# A nanobody against Abasic site processing protein

Target sequence: MPGRLFLTAPIPALAAELGVPAAGLADEPPRANIAPGQQIVTLTEAGLVPMRWGIVPVGRVNARGRPVMEMLVNARSETVFDKSAFAGTGRAVVPVNGWYEWTGEKRRKTAWRIAPVGGGFLYFAAITDLWQAPGGMQVAQVATLTCPPNGDVGPVHHRMGVLLARKDIQTWLTSGEEAVRPLMRPWPDGRLQVTQAGDVDWSAP

Starting nanobody sequence: QVQLVESGGALVQPGGSLRLSCAASGFTIRGMIVRWYRQAPGKEREWVAGMSPDGSYTSYEDSVKGRFTISRDDARNTVYLQMNSLKPEDTAVYYCNVVGYEPYWGQGTQVTVSS

Computed backbone of the complex, before any changes:
């Protein structure tokens, strides 16, 4: 399942592809190593906005009234609309150039880069939530949805992100749960390239 | 010179079996993803089967599950596809694909299932 992303294309290029303004994100640097808990570029009905990657499920707080720091970076598409923990979440899209998965044993892990054949963007289906802290401050949170892997991803991981075709993004963002359920399926085979990633500095932001 | 060479494609009757081989030279397949694809006339190339770098995970396109088996022999540097209970719909050129830092493709081998 996606636990490390990259978005290295200029945000103005992404914004043009999506037909939305780049807004305050136009100068975002290329990001080869996006980790859980970081702010990530997220598409909503209101346009491109930053959100924290990771959702604290509804109603869970610590003794100080702060969210339990056990956040969920992904949610399983098979059950997301049926779980009370995700009741009241909105829908969003997380655009990327691709993501990473790992295979192998702890001392000899191989990183794999997963990206679209021919370059360009991938669009993860996502859910979003506003966490309201004591005192009324709100934190926008996003989690990507997962599904069983297609033939491209299966050799390196037993889950993949739910990927949306560009034409389905508006439906995902605006339609009811029954209309969007068919969109939560593995991406068609043959459209993702999966290659070893030997050139990434995992210590860099 | 890096090369993948498929063999074993033939004309067979429905219900028959074939075993395809894909021999790699100029590099080792150990630690790489191995896959089979096929392309029927007038159709796009489609994924058929895949296997993880260590061989512990296999997956198949729905229409071939239970009939086809991918395997690898890293010591012989070869990938296999055992095809059983063949149907006319399995008629295609079959391609071996091996992926490390870059993808390698074979030239393909023709499988024809016809009575």
């Amino acid at each position: 399942m996606p636990g490390r992303l990259f978005l290295t294309a200029p945000i103005p290029a992404l914004a043009a592809e999506l037909g939305v303004p780049a807004a305050g994100l136009a100068d975002e640097p290329p990001r080869a190593n996006i980790a859980p808990g970081q702010q990530i570029v997220t598409l909503t009905e209101a346009g491109l906005v930053p959100m924290r990657w990771g959702i604290v499920p509804v109603g869970r707080v610590n003794a100080r009234g702060r969210p339990v720091m056990e956040m969920l970076v992904n949610a399983r598409s098979e059950t997301v609309f049926d779980k009370s923990a995700f009741a009241g979440t909105g829908r969003a899209v997380v655009p990327v150039n691709g993501w990473y998965e790992w295979t192998g044993e702890k001392r000899r892990k191989t990183a794999w880069r997963i990206a679209p054949v021919g370059g360009g963007f991938l669009y993860f289906a996502a859910i979003t939530d506003l966490w309201q802290a004591p005192g009324g401050m709100q934190v926008a949170q996003v989690a990507t949805l997962t599904c069983p892997p297609n033939g491209d991803v299966g050799p390196v991981h037993h889950r993949m992100g739910v990927l949306l075709a560009r034409k389905d993004i508006q439906t995902w963002l605006t339609s009811g749960e029954e209309a969007v359920r068919p969109l939560m399926r593995p991406w068609p085979d043959g459209r993702l390239q999966v290659t070893q990633a030997g050139d990434v500095d995992w210590s860099a932001p | 010179q890096v090369q993948l060479v498929e063999s074993g494609g033939a004309l067979v009757q429905p219900g028959g079996s074939l075993r395809l081989s894909c021999a790699a030279s100029g590099f080792t397949i150990r630690g790489m993803i191995v896959r089979w694809y096929r392309q029927a006339p007038g159709k796009e190339r489609e994924w058929v089967a895949g296997m993880s770098p260590d061989g512990s995970y296999t997956s198949y396109e729905d229409s071939v599950k239970g009939r086809f088996t991918i395997s690898r022999d890293d010591a012989r540097n070869t990938v296999y596809l055992q095809m059983n209970s063949l149907k006319p719909e399995d008629t295609a050129v079959y391609y071996c694909n091996v992926v490390g830092y870059e993808p390698y493709w074979g030239q393909g081998t023709q499988v024809t299932v016809s009575s």

The site on the target combines strand residues, Trp112 and Gln193 to Gln196, with loop residues that include Gly151, Asp152, Gly154, Pro155, Val156 and Asp189. Numbering runs sequentially along each chain and follows no antibody scheme.

Every structure and every effect on binding here is a computational judgment, with nothing measured. Each step makes one replacement in the best design so far and is compared with that design.

## CDR3 at the strand and CDR2 at the loop

Step 1. In the binder's CDR3, Val99 rests against the target's Thr195. Would the V99S variant be a stronger or a weaker candidate for binding the target?

Prediction: Stronger, it seems, and V99S is carried forward. Ser99 only grazes the target's Trp112 and Val194, while the binder's Arg35 and Pro103 gain contacts with the target's Asp152 and Gln193, respectively. A small polar side chain may let the surrounding surfaces settle together better.

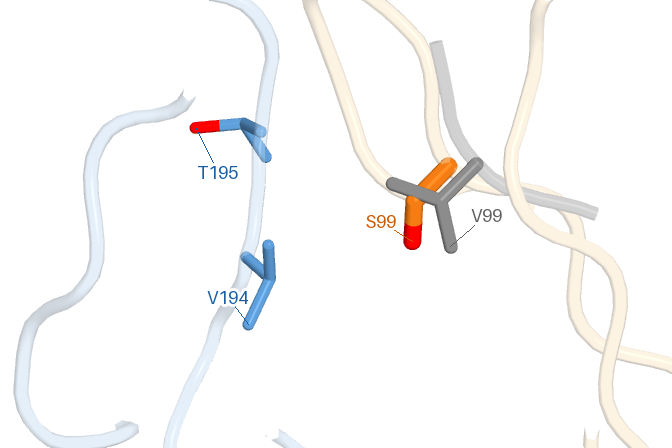
V99S, with the old side chain in gray, the new one in orange and the target's Val194 and Thr195 in blue. Here and below, any dashes link polar atoms that lie close in one sampled model; a bond that most other predictions lack is treated as absent in the text.

Step 2. The binder's Gly100 forms a backbone-to-backbone hydrogen bond with the target's Gln196. Does G100Y help or hurt?

Prediction: It hurts badly, and no reliable bound structure emerges. Pairing with the target's strand may require the close approach or unusual backbone angles that glycine allows.

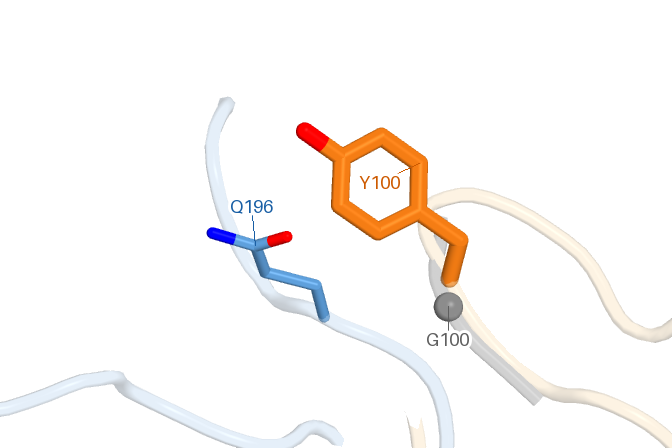
G100Y beside the target's Gln196.

Step 3. In CDR2, Ser52 lies against the target's Pro155. Is binding increased, decreased or unchanged by S52F?

Prediction: Greatly decreased. The nanobody can no longer be placed with confidence, perhaps because a phenyl ring needs more room than this loop of the target leaves.

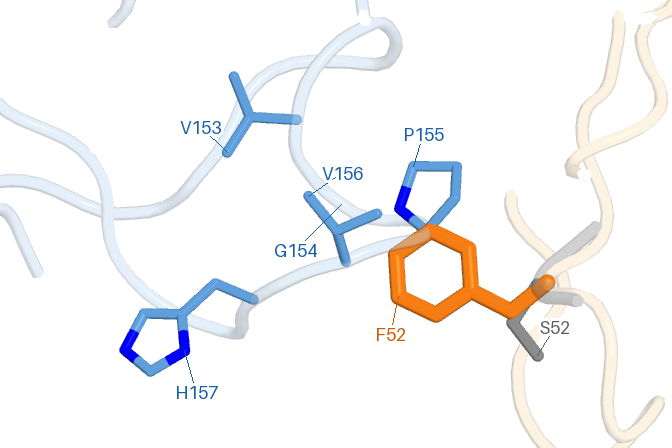
S52F laid onto the earlier design's pose, with the target's Val153 to His157.

Step 4. The binder's Ser99 makes only light contact with the target's Trp112 and Val194. Would S99R make a stronger or a weaker candidate?

Prediction: Much weaker, it seems, with no dependable binding arrangement. Arginine is probably too long for the space beside the strand, and its charge would be costly to bury.

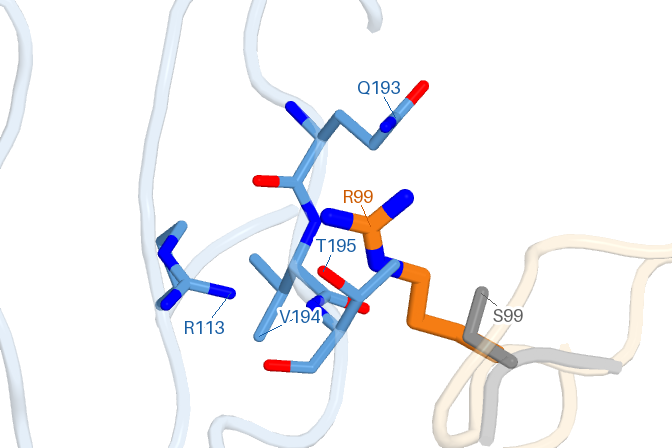
S99R superimposed on the earlier design's pose, near the target's Arg113, Gln193, Val194 and Thr195.

Step 5. The binder's Ser52 sits against the ring of the target's Pro155. Does S52P help or hurt?

Prediction: It hurts. Pro52 still meets Pro155, and the binder's Tyr57 gains a hydrogen bond to the backbone of the target's Gly154. However, the binder's Gly31 loses its backbone hydrogen bond to the target's Gln196, and the binder's Pro103 shifts from the target's Gln193 to Thr195. Proline's rigidity may alter how the whole nanobody sits.

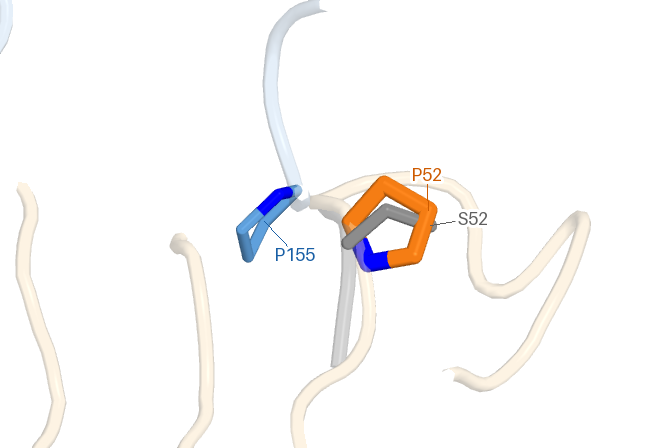
S52P next to the target's Pro155.

Step 6. In CDR3, Tyr101 leans on the target's Gln196. Is binding increased, decreased or unchanged by Y101K?

Prediction: Essentially unchanged, so Tyr101 stays. Lys101 just brushes the target's Thr195 and Gln196, and the binder's Pro103 loses its packing against the target's Gln193. Neither that contact nor the aromatic ring appears essential in this design.

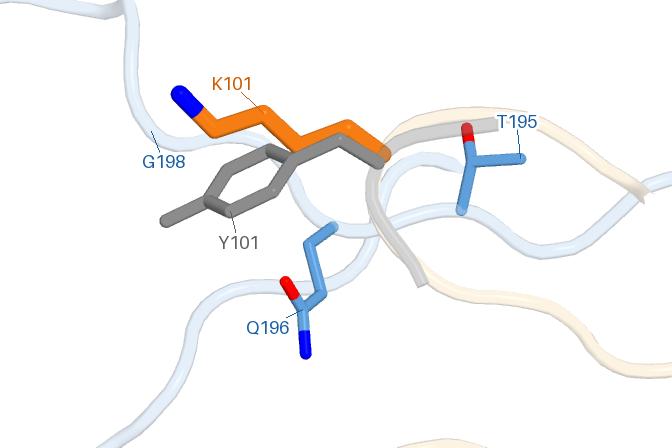
Y101K with the target's Thr195, Gln196 and Gly198.

Step 7. Valine is branched and a little larger than the binder's Ser52, which contacts the target's Pro155. Would the S52V variant be a stronger or a weaker candidate?

Prediction: Far weaker, it seems. Its position on the target is uncertain, which suggests that even modest extra bulk, or the loss of serine's hydroxyl, is poorly tolerated here.

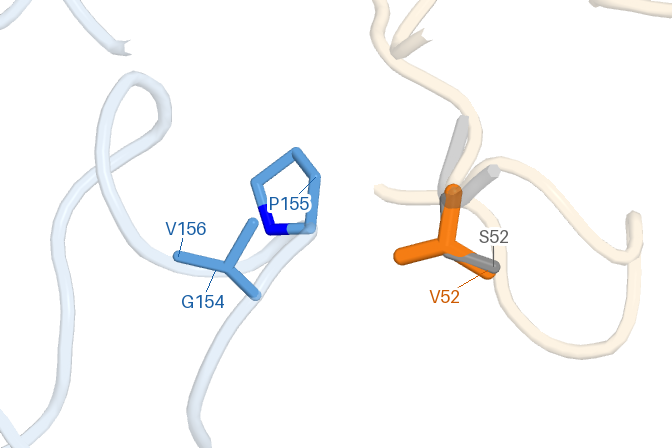
S52V laid onto the earlier design's pose, beside the target's Gly154, Pro155 and Val156.

Step 8. The binder's Ser99 skims the target's Trp112 and Val194. Does S99W, which brings in a broad aromatic surface, help or hurt?

Prediction: It hurts severely, leaving no trustworthy complex. Tryptophan and arginine differ in chemistry yet fare alike at this position, so size is the likely shared problem.

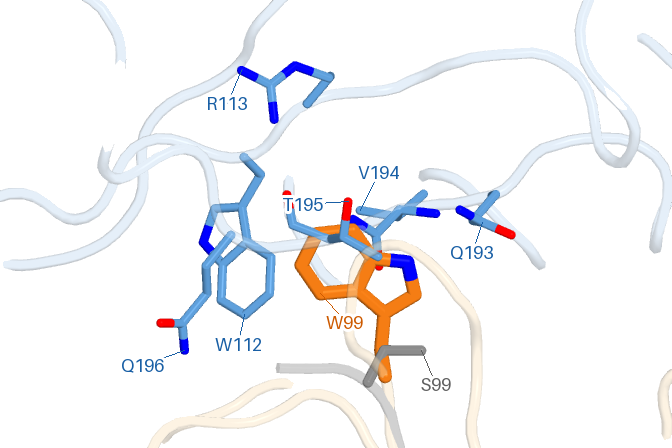
S99W overlaid on the earlier design's pose, among the target's Trp112, Arg113 and Gln193 to Gln196.

Step 9. The binder's Gly100 holds the target's Gln196 through the main chain. Is binding increased, decreased or unchanged by G100R?

Prediction: Sharply decreased, and the binding mode is unresolved. A flexible side chain does not avoid the trouble seen with tyrosine, possibly because it too disturbs the backbone pairing.

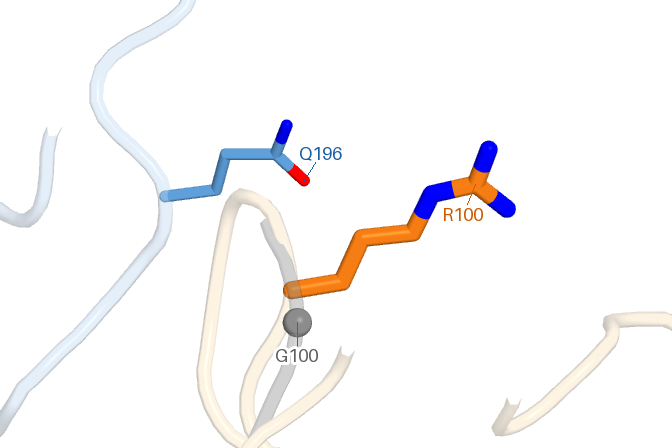
G100R beside the target's Gln196.

## The hydrophobic patch and its surroundings

Step 10. In CDR1, Ile33 nestles among the target's Trp112, Pro155, Val156 and Val194. Would the I33L variant be a stronger or a weaker candidate?

Prediction: Much weaker, it seems, with no convincing placement. Leucine matches isoleucine in size and is similarly hydrophobic, but it branches one carbon farther out, so this patch probably selects for shape.

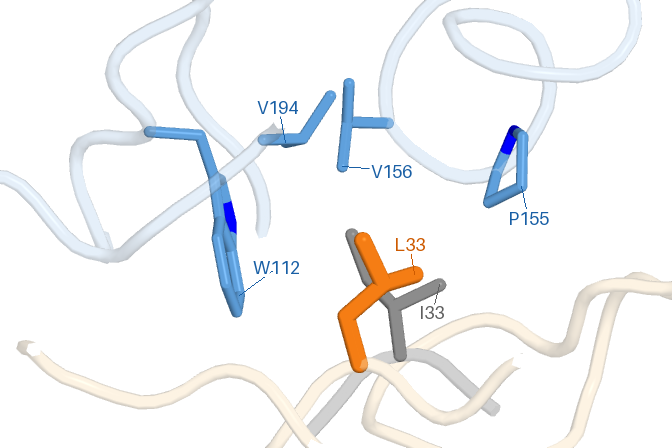
I33L among the target's Trp112, Pro155, Val156 and Val194.

Step 11. The binder's Tyr101 lies against the target's Gln196. Does Y101L help or hurt?

Prediction: It hurts. Leu101 still rests on Gln196, so the contacts do not explain the loss. Since lysine is tolerated, the position may prefer a long side chain with a polar end.

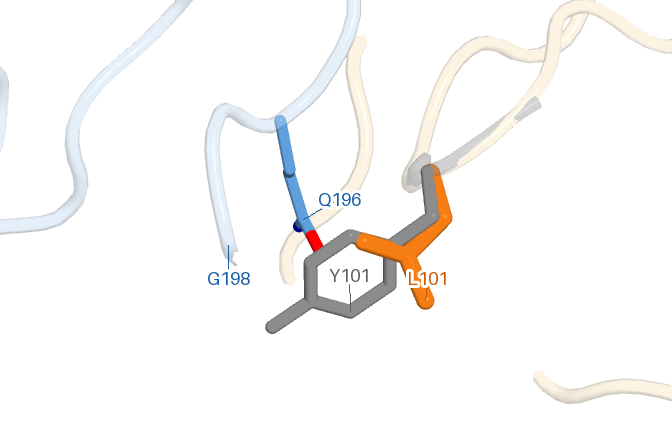
Y101L with the target's Gln196 and Gly198.

Step 12. G100S adds a small side chain where the binder's Gly100 pairs with the backbone of the target's Gln196. Is binding increased, decreased or unchanged?

Prediction: Greatly decreased, with no reliable fit to the target. Serine, arginine and tyrosine all do poorly here, pointing to a need for glycine itself.

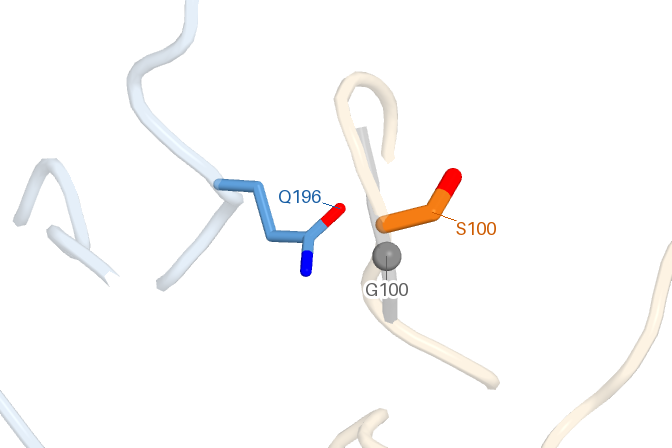
G100S next to the target's Gln196.

Step 13. The binder's Ser52 meets the target's Pro155 with a short, neutral side chain. Would S52R make a stronger or a weaker candidate?

Prediction: Far weaker, it seems, and no clear bound arrangement is found. Every replacement tried here is larger than serine and lacks its hydroxyl, so crowding and loss of that group both remain possible causes.

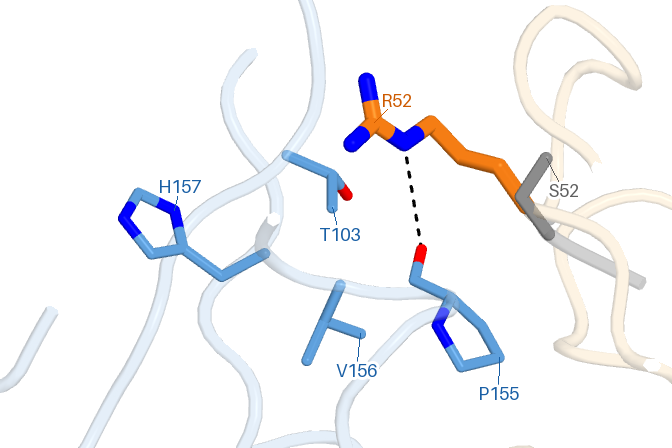
S52R near the target's Thr103, Pro155, Val156 and His157.

Step 14. The binder's Ser99 lightly touches the target's Trp112 and Val194. Does S99T, which adds a methyl group, help or hurt?

Prediction: It helps, and Thr99 becomes part of the best design so far. It packs against the target's Thr195, as the original valine does, although the binder's Pro103 eases away from the target's Gln193. Threonine may combine valine's shape with serine's polarity, but no hydrogen bond from its hydroxyl to the target is seen.

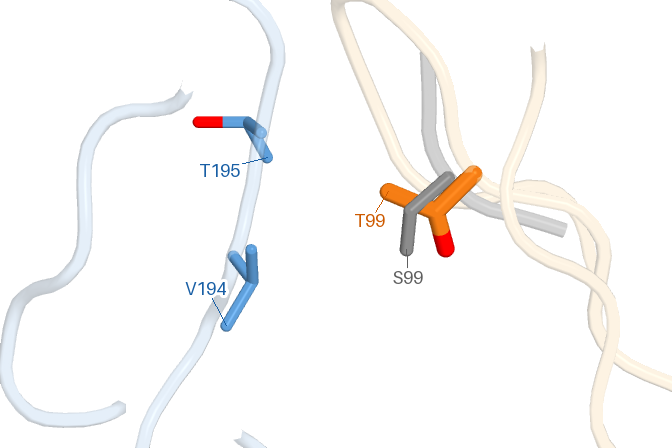
S99T beside the target's Val194 and Thr195.

Step 15. With Thr99 in place, the binder's Ile33 still contacts the target's Trp112, Pro155, Val156 and Val194. Is binding increased, decreased or unchanged by I33L in this setting?

Prediction: Greatly decreased again. This time Leu33 reaches the same target residues, and the binder's Tyr101 gains contact with the target's Gly198, but the binder's Arg35 loses a hydrogen bond to the backbone of the target's Gly151. Keeping the same neighbors apparently does not ensure an equally good fit.

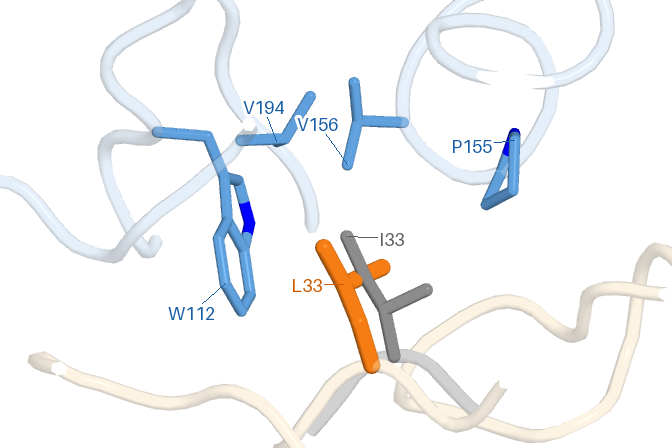
I33L with the target's Trp112, Pro155, Val156 and Val194.

## Around the target's Gln193 and its Asp152 loop

Step 16. In CDR3, Pro103 makes only glancing contact with the target's Thr195. Would the P103K variant be a stronger or a weaker candidate?

Prediction: Much weaker, it seems. Lys103 hydrogen-bonds to the target's Gln193 and lies against Thr195, while the binder's Tyr101 picks up the target's Gly198. These gains do not explain the outcome; proline may matter for holding CDR3 in shape.

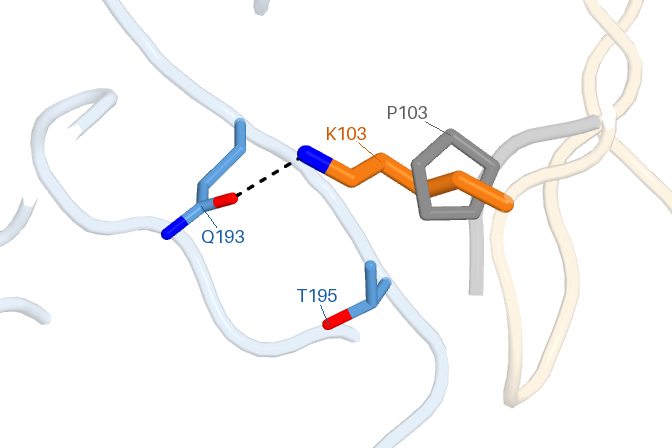
P103K with the target's Gln193 and Thr195.

Step 17. The binder's Arg35 hydrogen-bonds to the backbone of the target's Gly151 and Asp152 and also presses against Asp152. Does R35Y help or hurt?

Prediction: It helps greatly, and R35Y is carried forward. Tyr35 gives up the bond to Gly151, keeps both kinds of contact with Asp152 and adds packing against the target's Pro155. The binder's Tyr101 also gains a hydrogen bond to the target's Gln196. Tyrosine probably suits this loop because its hydroxyl can bond to the backbone while its ring covers the proline.

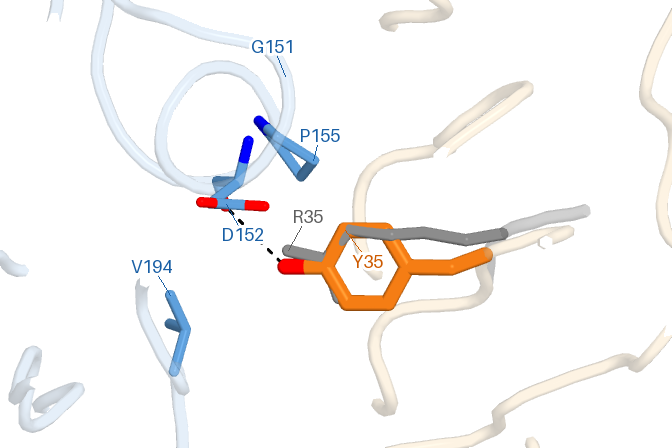
R35Y among the target's Gly151, Asp152, Pro155 and Val194.

Step 18. In CDR2, Tyr57 covers the target's Gly154 and Pro155. Is binding increased, decreased or unchanged by Y57A?

Prediction: Sharply decreased, with no dependable bound structure. Alanine's methyl group is probably too small to replace the ring's broad contact with the loop.

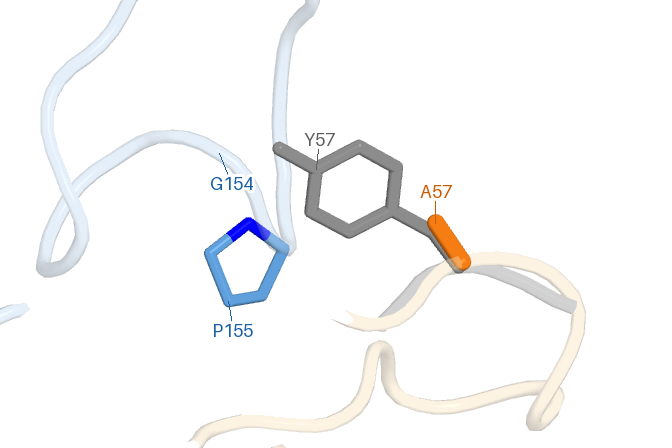
Y57A laid onto the earlier design's pose, beside the target's Gly154 and Pro155.

## The whole interface

The best design overall carries R35Y and V99T, the latter reached by way of serine. It is predicted to bind far better than the starting nanobody, and its interface is modelled with confidence.

Final sequence: QVQLVESGGALVQPGGSLRLSCAASGFTIRGMIVYWYRQAPGKEREWVAGMSPDGSYTSYEDSVKGRFTISRDDARNTVYLQMNSLKPEDTAVYYCNVTGYEPYWGQGTQVTVSS

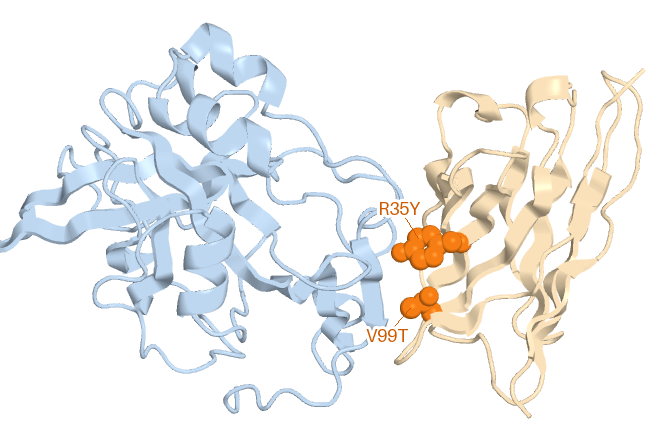
The final complex, with the target in pale blue, the binder in pale orange and the side chains that differ from the start as orange spheres.

The predictions favor a binder that surrounds the target's Pro155, with tyrosines at 35 and 57, a small serine at 52 and isoleucine at 33 reaching into the adjoining hydrophobic patch. Along the target's strand, they favor a small, hydroxyl-bearing residue at binder position 99, preferably threonine, and glycine at 100 for backbone pairing. Tyrosine suits position 101, where lysine is comparable in the earlier design, and proline is preferred to lysine at 103.

The binder's Gly31, Trp47 and Pro53 also contact the target, at Gln196, at Gly151 and Asp189, and at Trp112, respectively, but no step tests them.

The predictions argue against bulky residues at 52 or 99, proline or valine at 52, a side chain at 100, leucine at 33 or 101, and removal of the ring at 57. At this site, they appear to reward close fit and preserved loop shape more than added contacts alone.